A tryptophan, flanked by two phenylalanines and bordered by arginines and lysines, marks this site on holo-[acyl-carrier-protein] synthase from an unclassified member of the Armatimonadota. The starting design was a helical minibinder of 84 residues. Every structure and outcome described here was computed, and none was measured.

Target sequence: MPIVGVGTDIVEIKRIEEISKKTNRFCQRVFTPAEVEYCNSKGRARYASFAARFAAKEAIAKAIGHPLSWQDVEITATRDGKPCVQLRGRAKELAANAAIHVSLSHAKDYACAVALVEVDPKS

Starting binder: SEEEEEFKEALLEFEQDVEIVMLSPTILKESGITKEEMESIGKKVLERVKSLEVLREIVEHMAKGVEKGKLDVKKLRELVKKVQ

Predicted starting complex, target first:
């Protein structure tokens, strides 16, 4: 199955923390309610989790090659913590017949993500 | 006062959206604006804007750009001239 797009992004965790603490509107605009609940459950690691998801949404937009609405891209997790991508609205239409794969990581001061767009030739 | 509070809220909205644009390589690329120019526009508006009506036009424009992932920079520059 061909990979037709790749994207990556890196973001400073402290910048996400600073913006989030200035007003709660940033998190409400960028992240879905489910993402906010999940990230907040991480306690002291919440801002690393938010930053990684911010980077993931950026990486996905780069991999698709089109601008996306923040709320149309949702990063979910399996029970063992593996990240998965749910697309909605226009983002789902733009990535029709595609599987989006992501990997998220963070270390010390930064979070990063990579996204791959895989097209199923049969669909 | 009520108007002073509305002005402060609009400034916070503007500052937040400037930060989102500056943090987003995809918005910067799609919009054709550099981080440095976005920062310069941000500082100019925050230092000079006095009209709530003008500020709300700028805030609405920024919010649409952030929501769509692409900012109309030509229109933004036109609006910013009104704060001068």
């Amino acid at each position: 199955m061909p990979i037709v797009g790749v994207g990556t992004d890196i973001v400073e965790i402290k910048r996400i923390e600073e913006i989030s603490k200035k007003t709660n509107r940033f998190c409400q605009r960028v992240f879905t309610p489910a993402e906010v609940e999940y990230c907040n459950s991480k306690g002291r690691a919440r801002y690393a989790s938010f930053a990684a998801r911010f980077a993931a949404k950026e990486a996905i937009a780069k991999a698709i090659g089109h601008p996306l609405s923040w709320q149309d891209v949702e990063i979910t997790a399996t029970r063992d913590g593996k990240p998965c991508v749910q697309l909605r609205g226009r983002a789902k239409e733009l990535a029709a017949n595609a599987a989006i794969h992501v990997s998220l990581s963070h270390a010390k001061d930064y979070a990063c993500a990579v996204a791959l767009v895989e097209v199923d030739p049969k669909s | 006062s009520e108007e002073e509070e509305e002005f402060k809220e609009a400034l916070l909205e503007f500052e937040q959206d400037v930060e989102i644009v500056m943090l987003s390589p995809t918005i910067l690329k799609e919009s054709g604006i550099t981080k440095e120019e976005m920062e310069s526009i941000g500082k100019k508006v925050l230092e000079r804007v006095k009209s709530l009506e003008v500020l709300r036009e700028i805030v609405e424009h920024m919010a649409k750009g952030v929501e769509k992932g692409k900012l109309d920079v030509k229109k933004l520059r036109e609006l910013v001239k009104k704060v001068q």

The binder's first helix laid Ile20 against target Phe26 and Trp70, while its acidic residues paired with target Arg15, Lys22, Arg25 and Arg29. The following loop and second helix met target Glu58. Each mutant was compared with the parent sequence, meaning the best design up to that point.

## Thr26 to tyrosine

With T26Y, in the binder's second helix, predicted affinity fell. Threonine had hydrogen-bonded to target Glu58 through both side chain and backbone. Tyrosine reached target His66 and Pro67 but kept only the backbone bond to Glu58, suggesting that the short hydroxyl was worth more than the added reach.

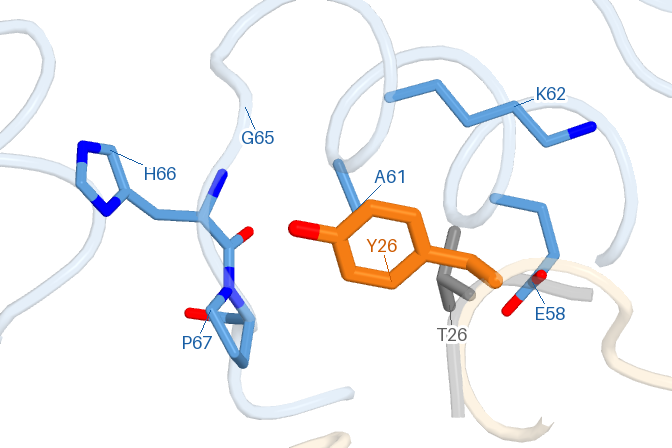
T26Y beside target Glu58, Lys62, His66 and Pro67, with the old side chain gray, the new one orange and target residues blue. In every panel, a dashed line is a polar contact in that particular model; the discussion ignores those that don't recur across predictions.

## Glu67 to threonine

E67T, in the fourth helix, left predicted affinity essentially unchanged. Glutamate had only grazed target Arg29, Leu68 and Ser69. The mutant gained a backbone hydrogen bond to Ser69 without apparent benefit, and the mutation was not kept.

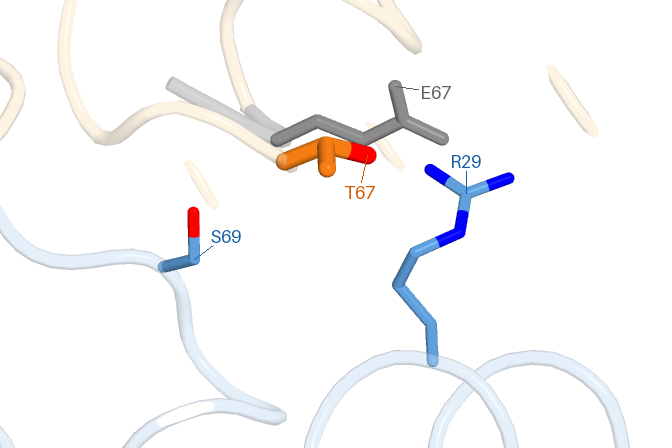
E67T with target Arg29 and Ser69.

## Leu23 to phenylalanine

L23F, in the first helix, scored below the parent sequence. Leucine had rested on target Ile19 and Phe54, whereas the ring left Ile19 and touched Val11, Arg15, Ile16 and Phe54. Binder Pro25 also lost contact with target Glu58, so the larger side chain may have disturbed the fit nearby.

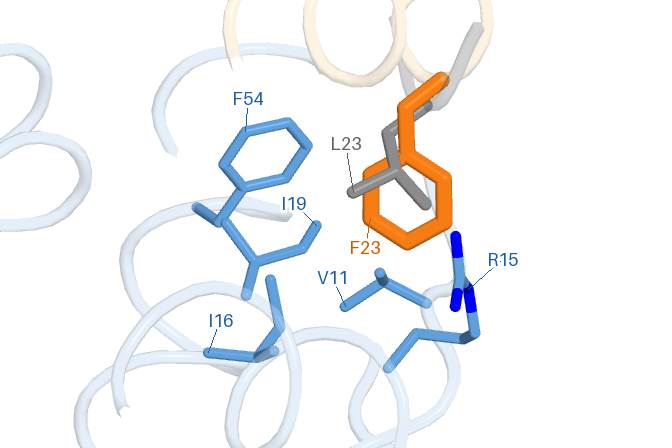
L23F among target Val11, Arg15, Ile16, Ile19 and Phe54.

## Gln16 to serine

Q16S, also in the first helix, raised predicted affinity sharply. Glutamine had lain against target Arg25 and Phe26; serine kept the Phe26 contact and hydrogen-bonded to that residue's backbone. Binder Glu13 and Ile20 both gained contacts with target Arg29, as though the shorter side chain let the helix settle. This mutant became the parent sequence.

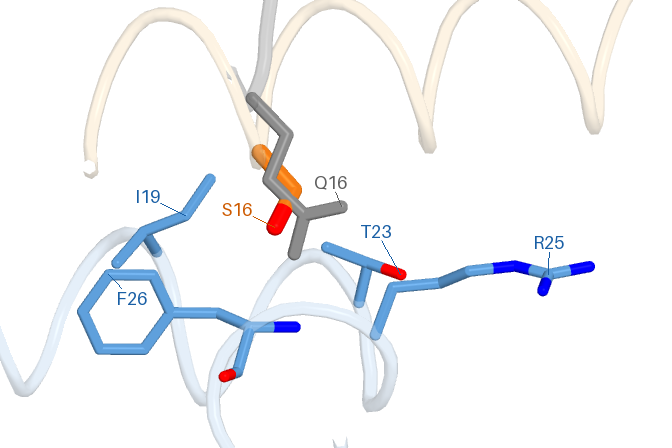
Q16S near target Ile19, Thr23, Arg25 and Phe26.

## Ile20 to tyrosine

The first-helix mutation I20Y was predicted to destabilize the complex severely. Tyrosine retained isoleucine's contacts with target Phe26, Arg29, Val30 and Trp70 and added a hydrogen bond to Trp70, while binder Ser24 lost touch with that tryptophan. The contacts hardly explain so large a drop, though the long ring may have crowded the patch.

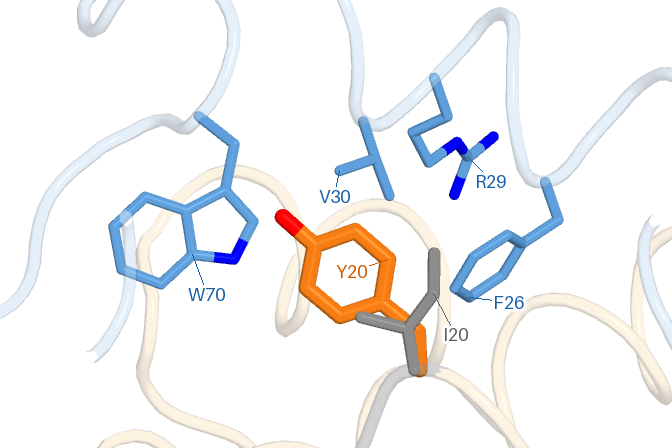
I20Y against target Phe26, Arg29, Val30 and Trp70.

## Leu23 to phenylalanine, alongside Ser16

On the new parent sequence, L23F came out far behind in the prediction. Leucine had contacted target Arg15, Phe26 and Phe54, but phenylalanine kept only Arg15. In both backgrounds, the branched aliphatic side chain seemed to fit better than a rigid ring.

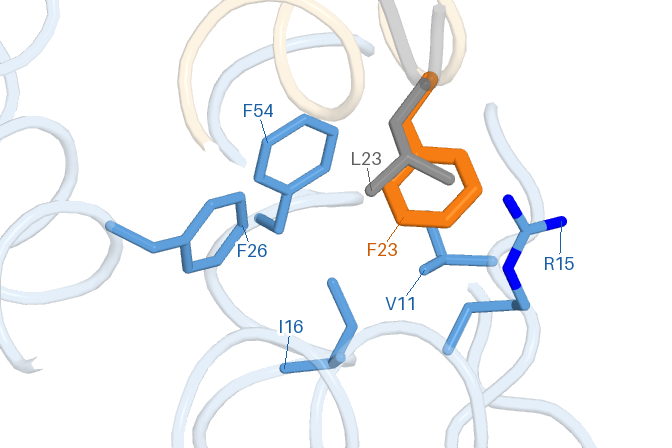
L23F with target Val11, Arg15, Ile16, Phe26 and Phe54.

## Ile20 to histidine

Predicted affinity increased with I20H. Histidine gave up target Val30 but stayed against Phe26, Arg29 and Trp70, where a compact ring may fit more easily than tyrosine. Binder Asp17 gained a salt bridge to target Arg25 and binder Leu23 regained target Ile19, although the hydrogen bond from binder Ser16 and the bridge from binder Glu13 to target Arg29 disappeared. I20H joined Q16S in the parent sequence.

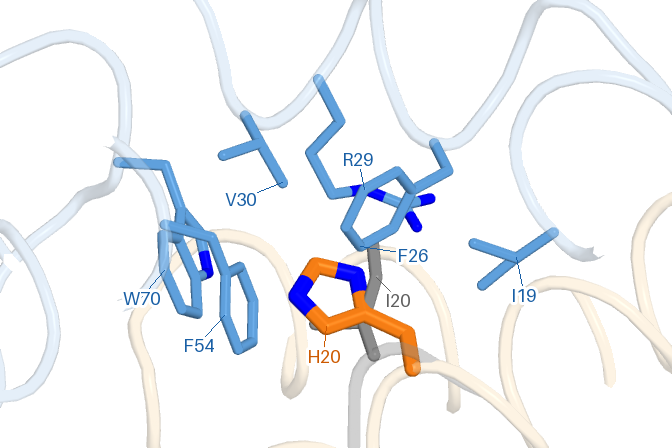
I20H among target Phe26, Arg29, Val30, Phe54 and Trp70.

## Ala63 to tryptophan

A63W, in the fourth helix, scored about level with the parent sequence and was not retained. Alanine had scarcely reached target Arg25 and Arg29, and tryptophan lay against both. Indole rings often pair well with arginine, but covering these flexible side chains brought no evident advantage.

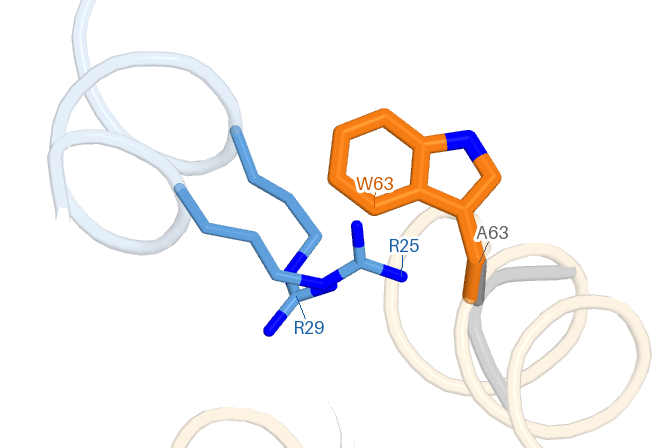
A63W beside target Arg25 and Arg29.

## Glu30 to phenylalanine

E30F, in the second helix, fell far below the parent sequence in the prediction. Glutamate had rested on target Pro67. The mutant could not be placed reliably on the target, so there were no new contacts to explain the loss.

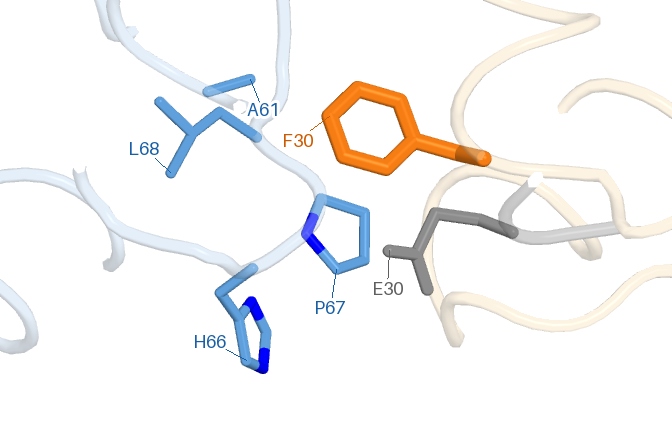
E30F overlaid on the earlier design's pose, near target Ala61, His66, Pro67 and Leu68.

## Ala63 to methionine

A63M lowered predicted affinity. Methionine turned alanine's glancing approach into a contact with target Arg25, and the shifts elsewhere matched those seen with tryptophan. Since that larger residue had been tolerated, bulk alone could not account for the result.

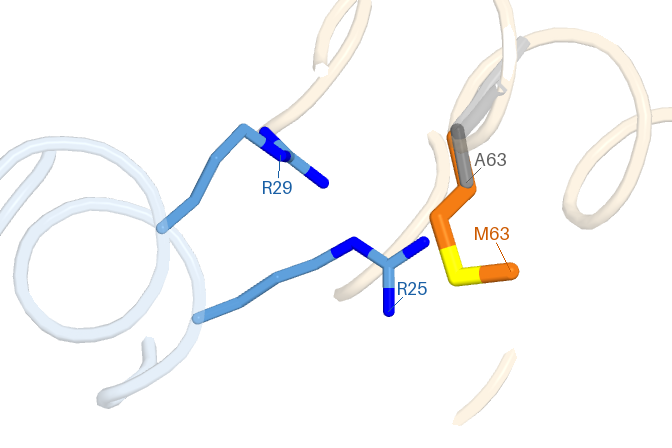
A63M beside target Arg25 and Arg29.

## Asp17 to tryptophan and His20 to aspartate

Together, D17W and H20D caused a steep decrease in predicted affinity. In the parent sequence, Asp17 had formed salt bridges with target Arg25 and Arg29, and His20 had sat against target Phe26 and Trp70. No dependable binding arrangement emerged for the mutant. A carboxylate among aromatic rings was a plausible liability, but the two mutations could not be judged separately.

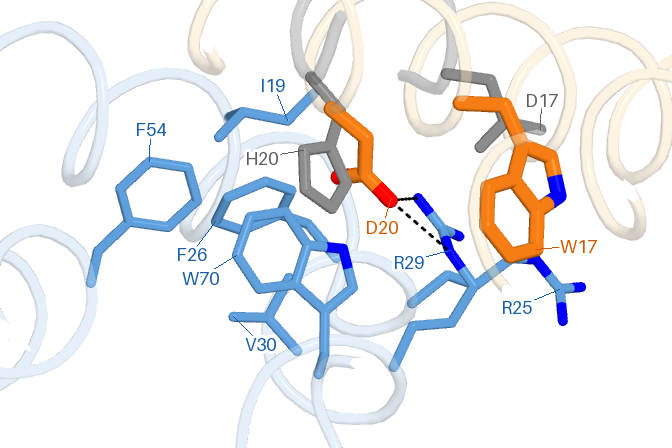
D17W and H20D with target Arg25, Phe26, Arg29, Phe54 and Trp70.

## Ser24 to asparagine

S24N, in the loop after the first helix, was predicted to destabilize the complex greatly. Serine had hydrogen-bonded to target Glu58, and with asparagine the binder's position became uncertain. An amide can also donate a hydrogen bond, so the geometry of the small hydroxyl probably mattered.

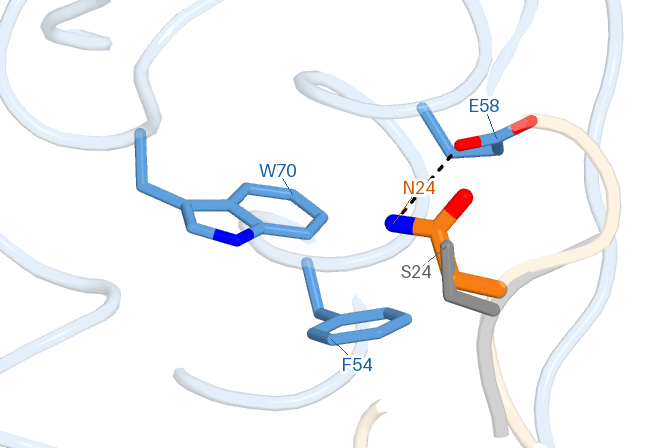
S24N near target Phe54, Glu58 and Trp70.

## Ser16 to glutamate

S16E scored far below the parent sequence. Serine had by then been making only light contact. Glutamate formed a salt bridge with target Arg25, hydrogen-bonded to target Thr23 and the Phe26 backbone, and touched target Ile19, while binder Asp17 lost its packing against Arg25. As with the original glutamine, a long side chain seemed to cost more here than its contacts repaid.

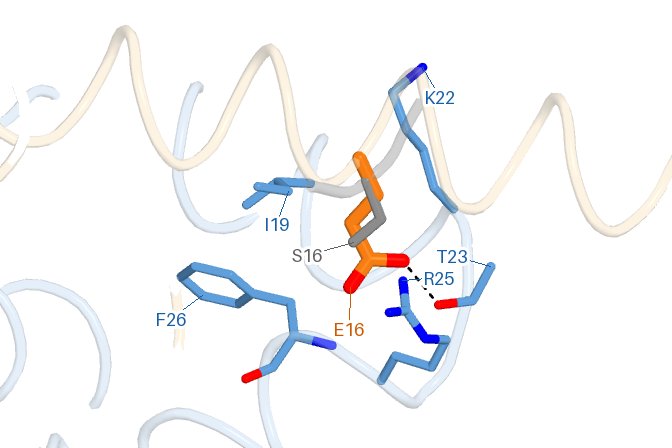
S16E among target Ile19, Lys22, Thr23, Arg25 and Phe26.

## Val59 to glutamate

Predicted affinity decreased when V59E was introduced into the fourth helix. Valine had only brushed target Arg25, whereas glutamate formed a salt bridge with it. That arginine was already paired with binder Glu13 and Asp17, so another acid may have offered little, though the contacts did not explain an actual loss.

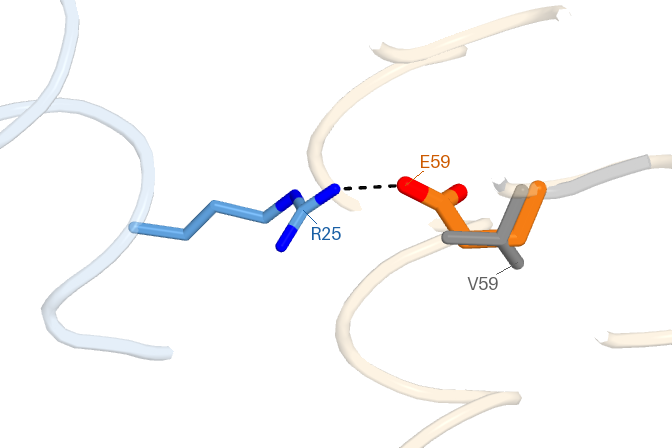
V59E facing target Arg25.

## Ser24 to isoleucine

S24I came out far behind in the prediction, with no trustworthy placement on the target. Isoleucine could not reproduce serine's side-chain hydrogen bond to target Glu58. With both a polar and a nonpolar replacement faring badly, this loop position appeared to need a small hydrogen-bond donor.

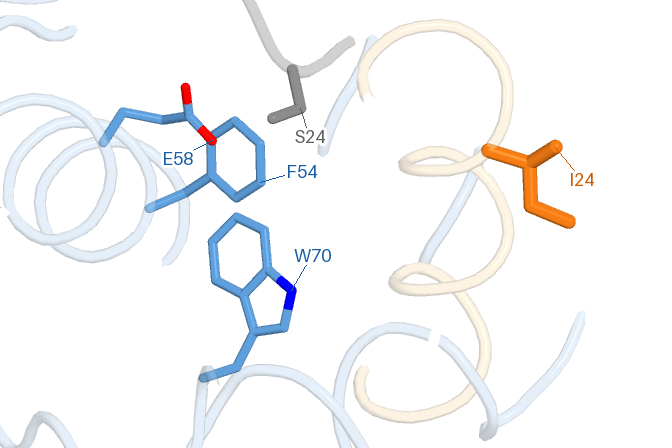
S24I overlaid on the earlier design's pose, near target Phe54, Glu58 and Trp70.

## Glu30 to tryptophan

With E30W, predicted affinity dropped steeply. Glutamate's contact with target Pro67 gave way to an unresolved binding arrangement, as it had with phenylalanine. Neither aromatic residue was tolerated as a lone mutation in this parent sequence, for reasons the models did not reveal.

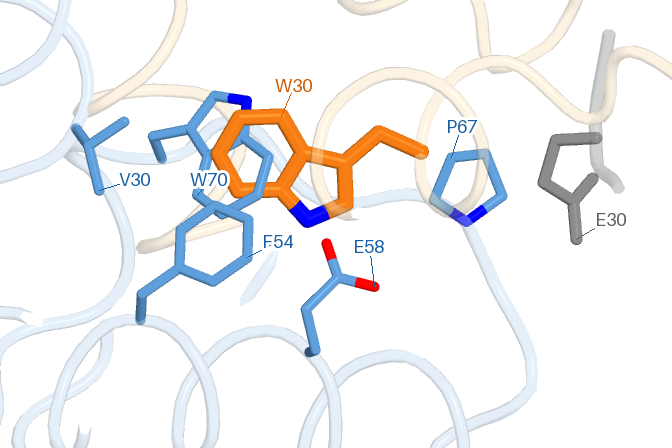
E30W overlaid on the earlier design's pose, with target Val30, Phe54, Glu58, Pro67 and Trp70.

## Glu13 to serine and Ser16 to proline

The pair E13S and S16P scored far below the parent sequence, and the binder's location was again uncertain. The first mutation removed the acid that had paired with target Arg25. The second put proline, which tends to break helices, into the first helix near target Phe26. Either or both could have been responsible.

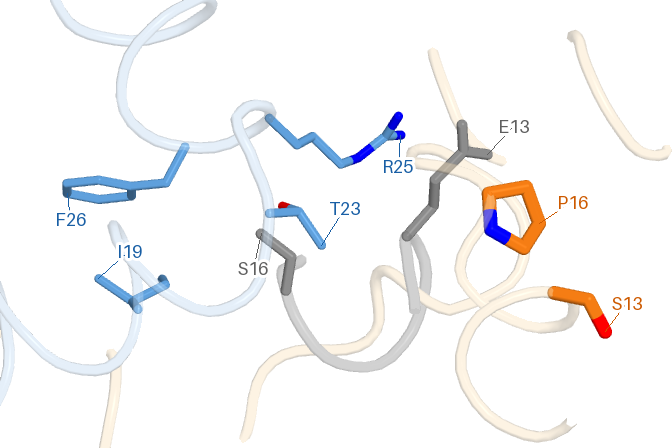
E13S and S16P overlaid on the earlier design's pose, near target Ile19, Thr23, Arg25 and Phe26.

## Asp17 to leucine and Glu30 to phenylalanine

When D17L and E30F were combined, predicted affinity rose. Leu17 exchanged aspartate's salt bridges for packing against target Arg29, and Phe30 extended the Pro67 contact to target Gly65 and His66. Binder Ser16 gained a hydrogen bond to Arg29, and binder His20 reached target Phe54. E30F alone had fared very badly on the same parent sequence, so its effect depended on D17L. Because D17L was never tested alone, it remained unclear whether the ring helped or was merely tolerated. Both mutations were kept.

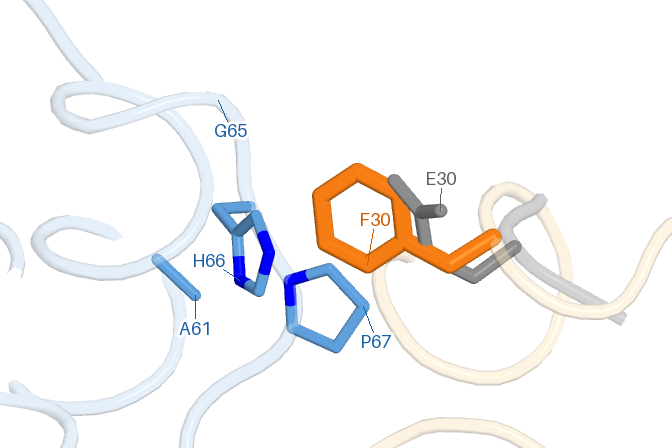
E30F beside target Ala61, Gly65, His66 and Pro67.

## What the predictions favored

The best design carried Q16S, D17L, I20H and E30F. It came out far ahead of the starting design in the prediction, with a confidently modelled interface.

Final binder: SEEEEEFKEALLEFESLVEHVMLSPTILKFSGITKEEMESIGKKVLERVKSLEVLREIVEHMAKGVEKGKLDVKKLRELVKKVQ

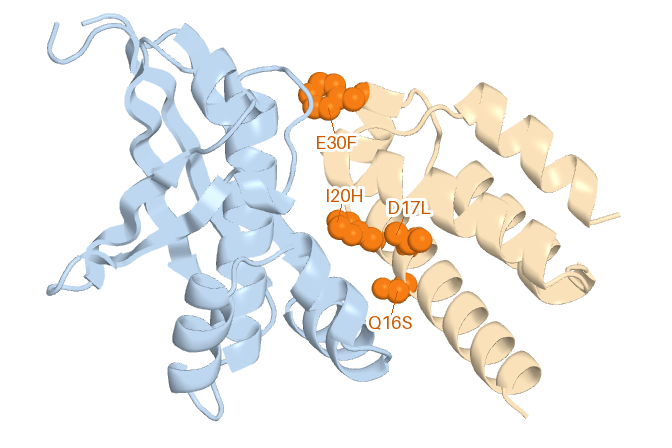
The final complex, with the target pale blue, the binder pale orange and side chains that differ from the start as orange spheres.

The predictions favored a closely fitted first helix over the target's hydrophobic patch. That meant a small serine at binder position 16, a compact histidine at 20 against target Phe26, Phe54 and Trp70, and leucine at 23 against target Val11, Arg15 and Phe54. Target Glu58 was best served by the short hydroxyls of binder Ser24 and Thr26. Leucine at 17 on target Arg29 and phenylalanine at 30 on the target's Gly65–Pro67 loop were supported only as a pair. In the final model, binder Glu19 also paired with target Lys22, and the backbone of binder Val66 and Glu67 hydrogen-bonded to target Trp70.

The predictions argued against long side chains at 16, tyrosine at 20 or 26, phenylalanine at 23, larger residues at 24 and an aromatic residue introduced alone at 30. Fourth-helix mutations brought no gain, and new acids beside target Arg25 scored below the parent sequence despite forming salt bridges. Overall, the models favored side chains sized to the available space over those that simply added contacts.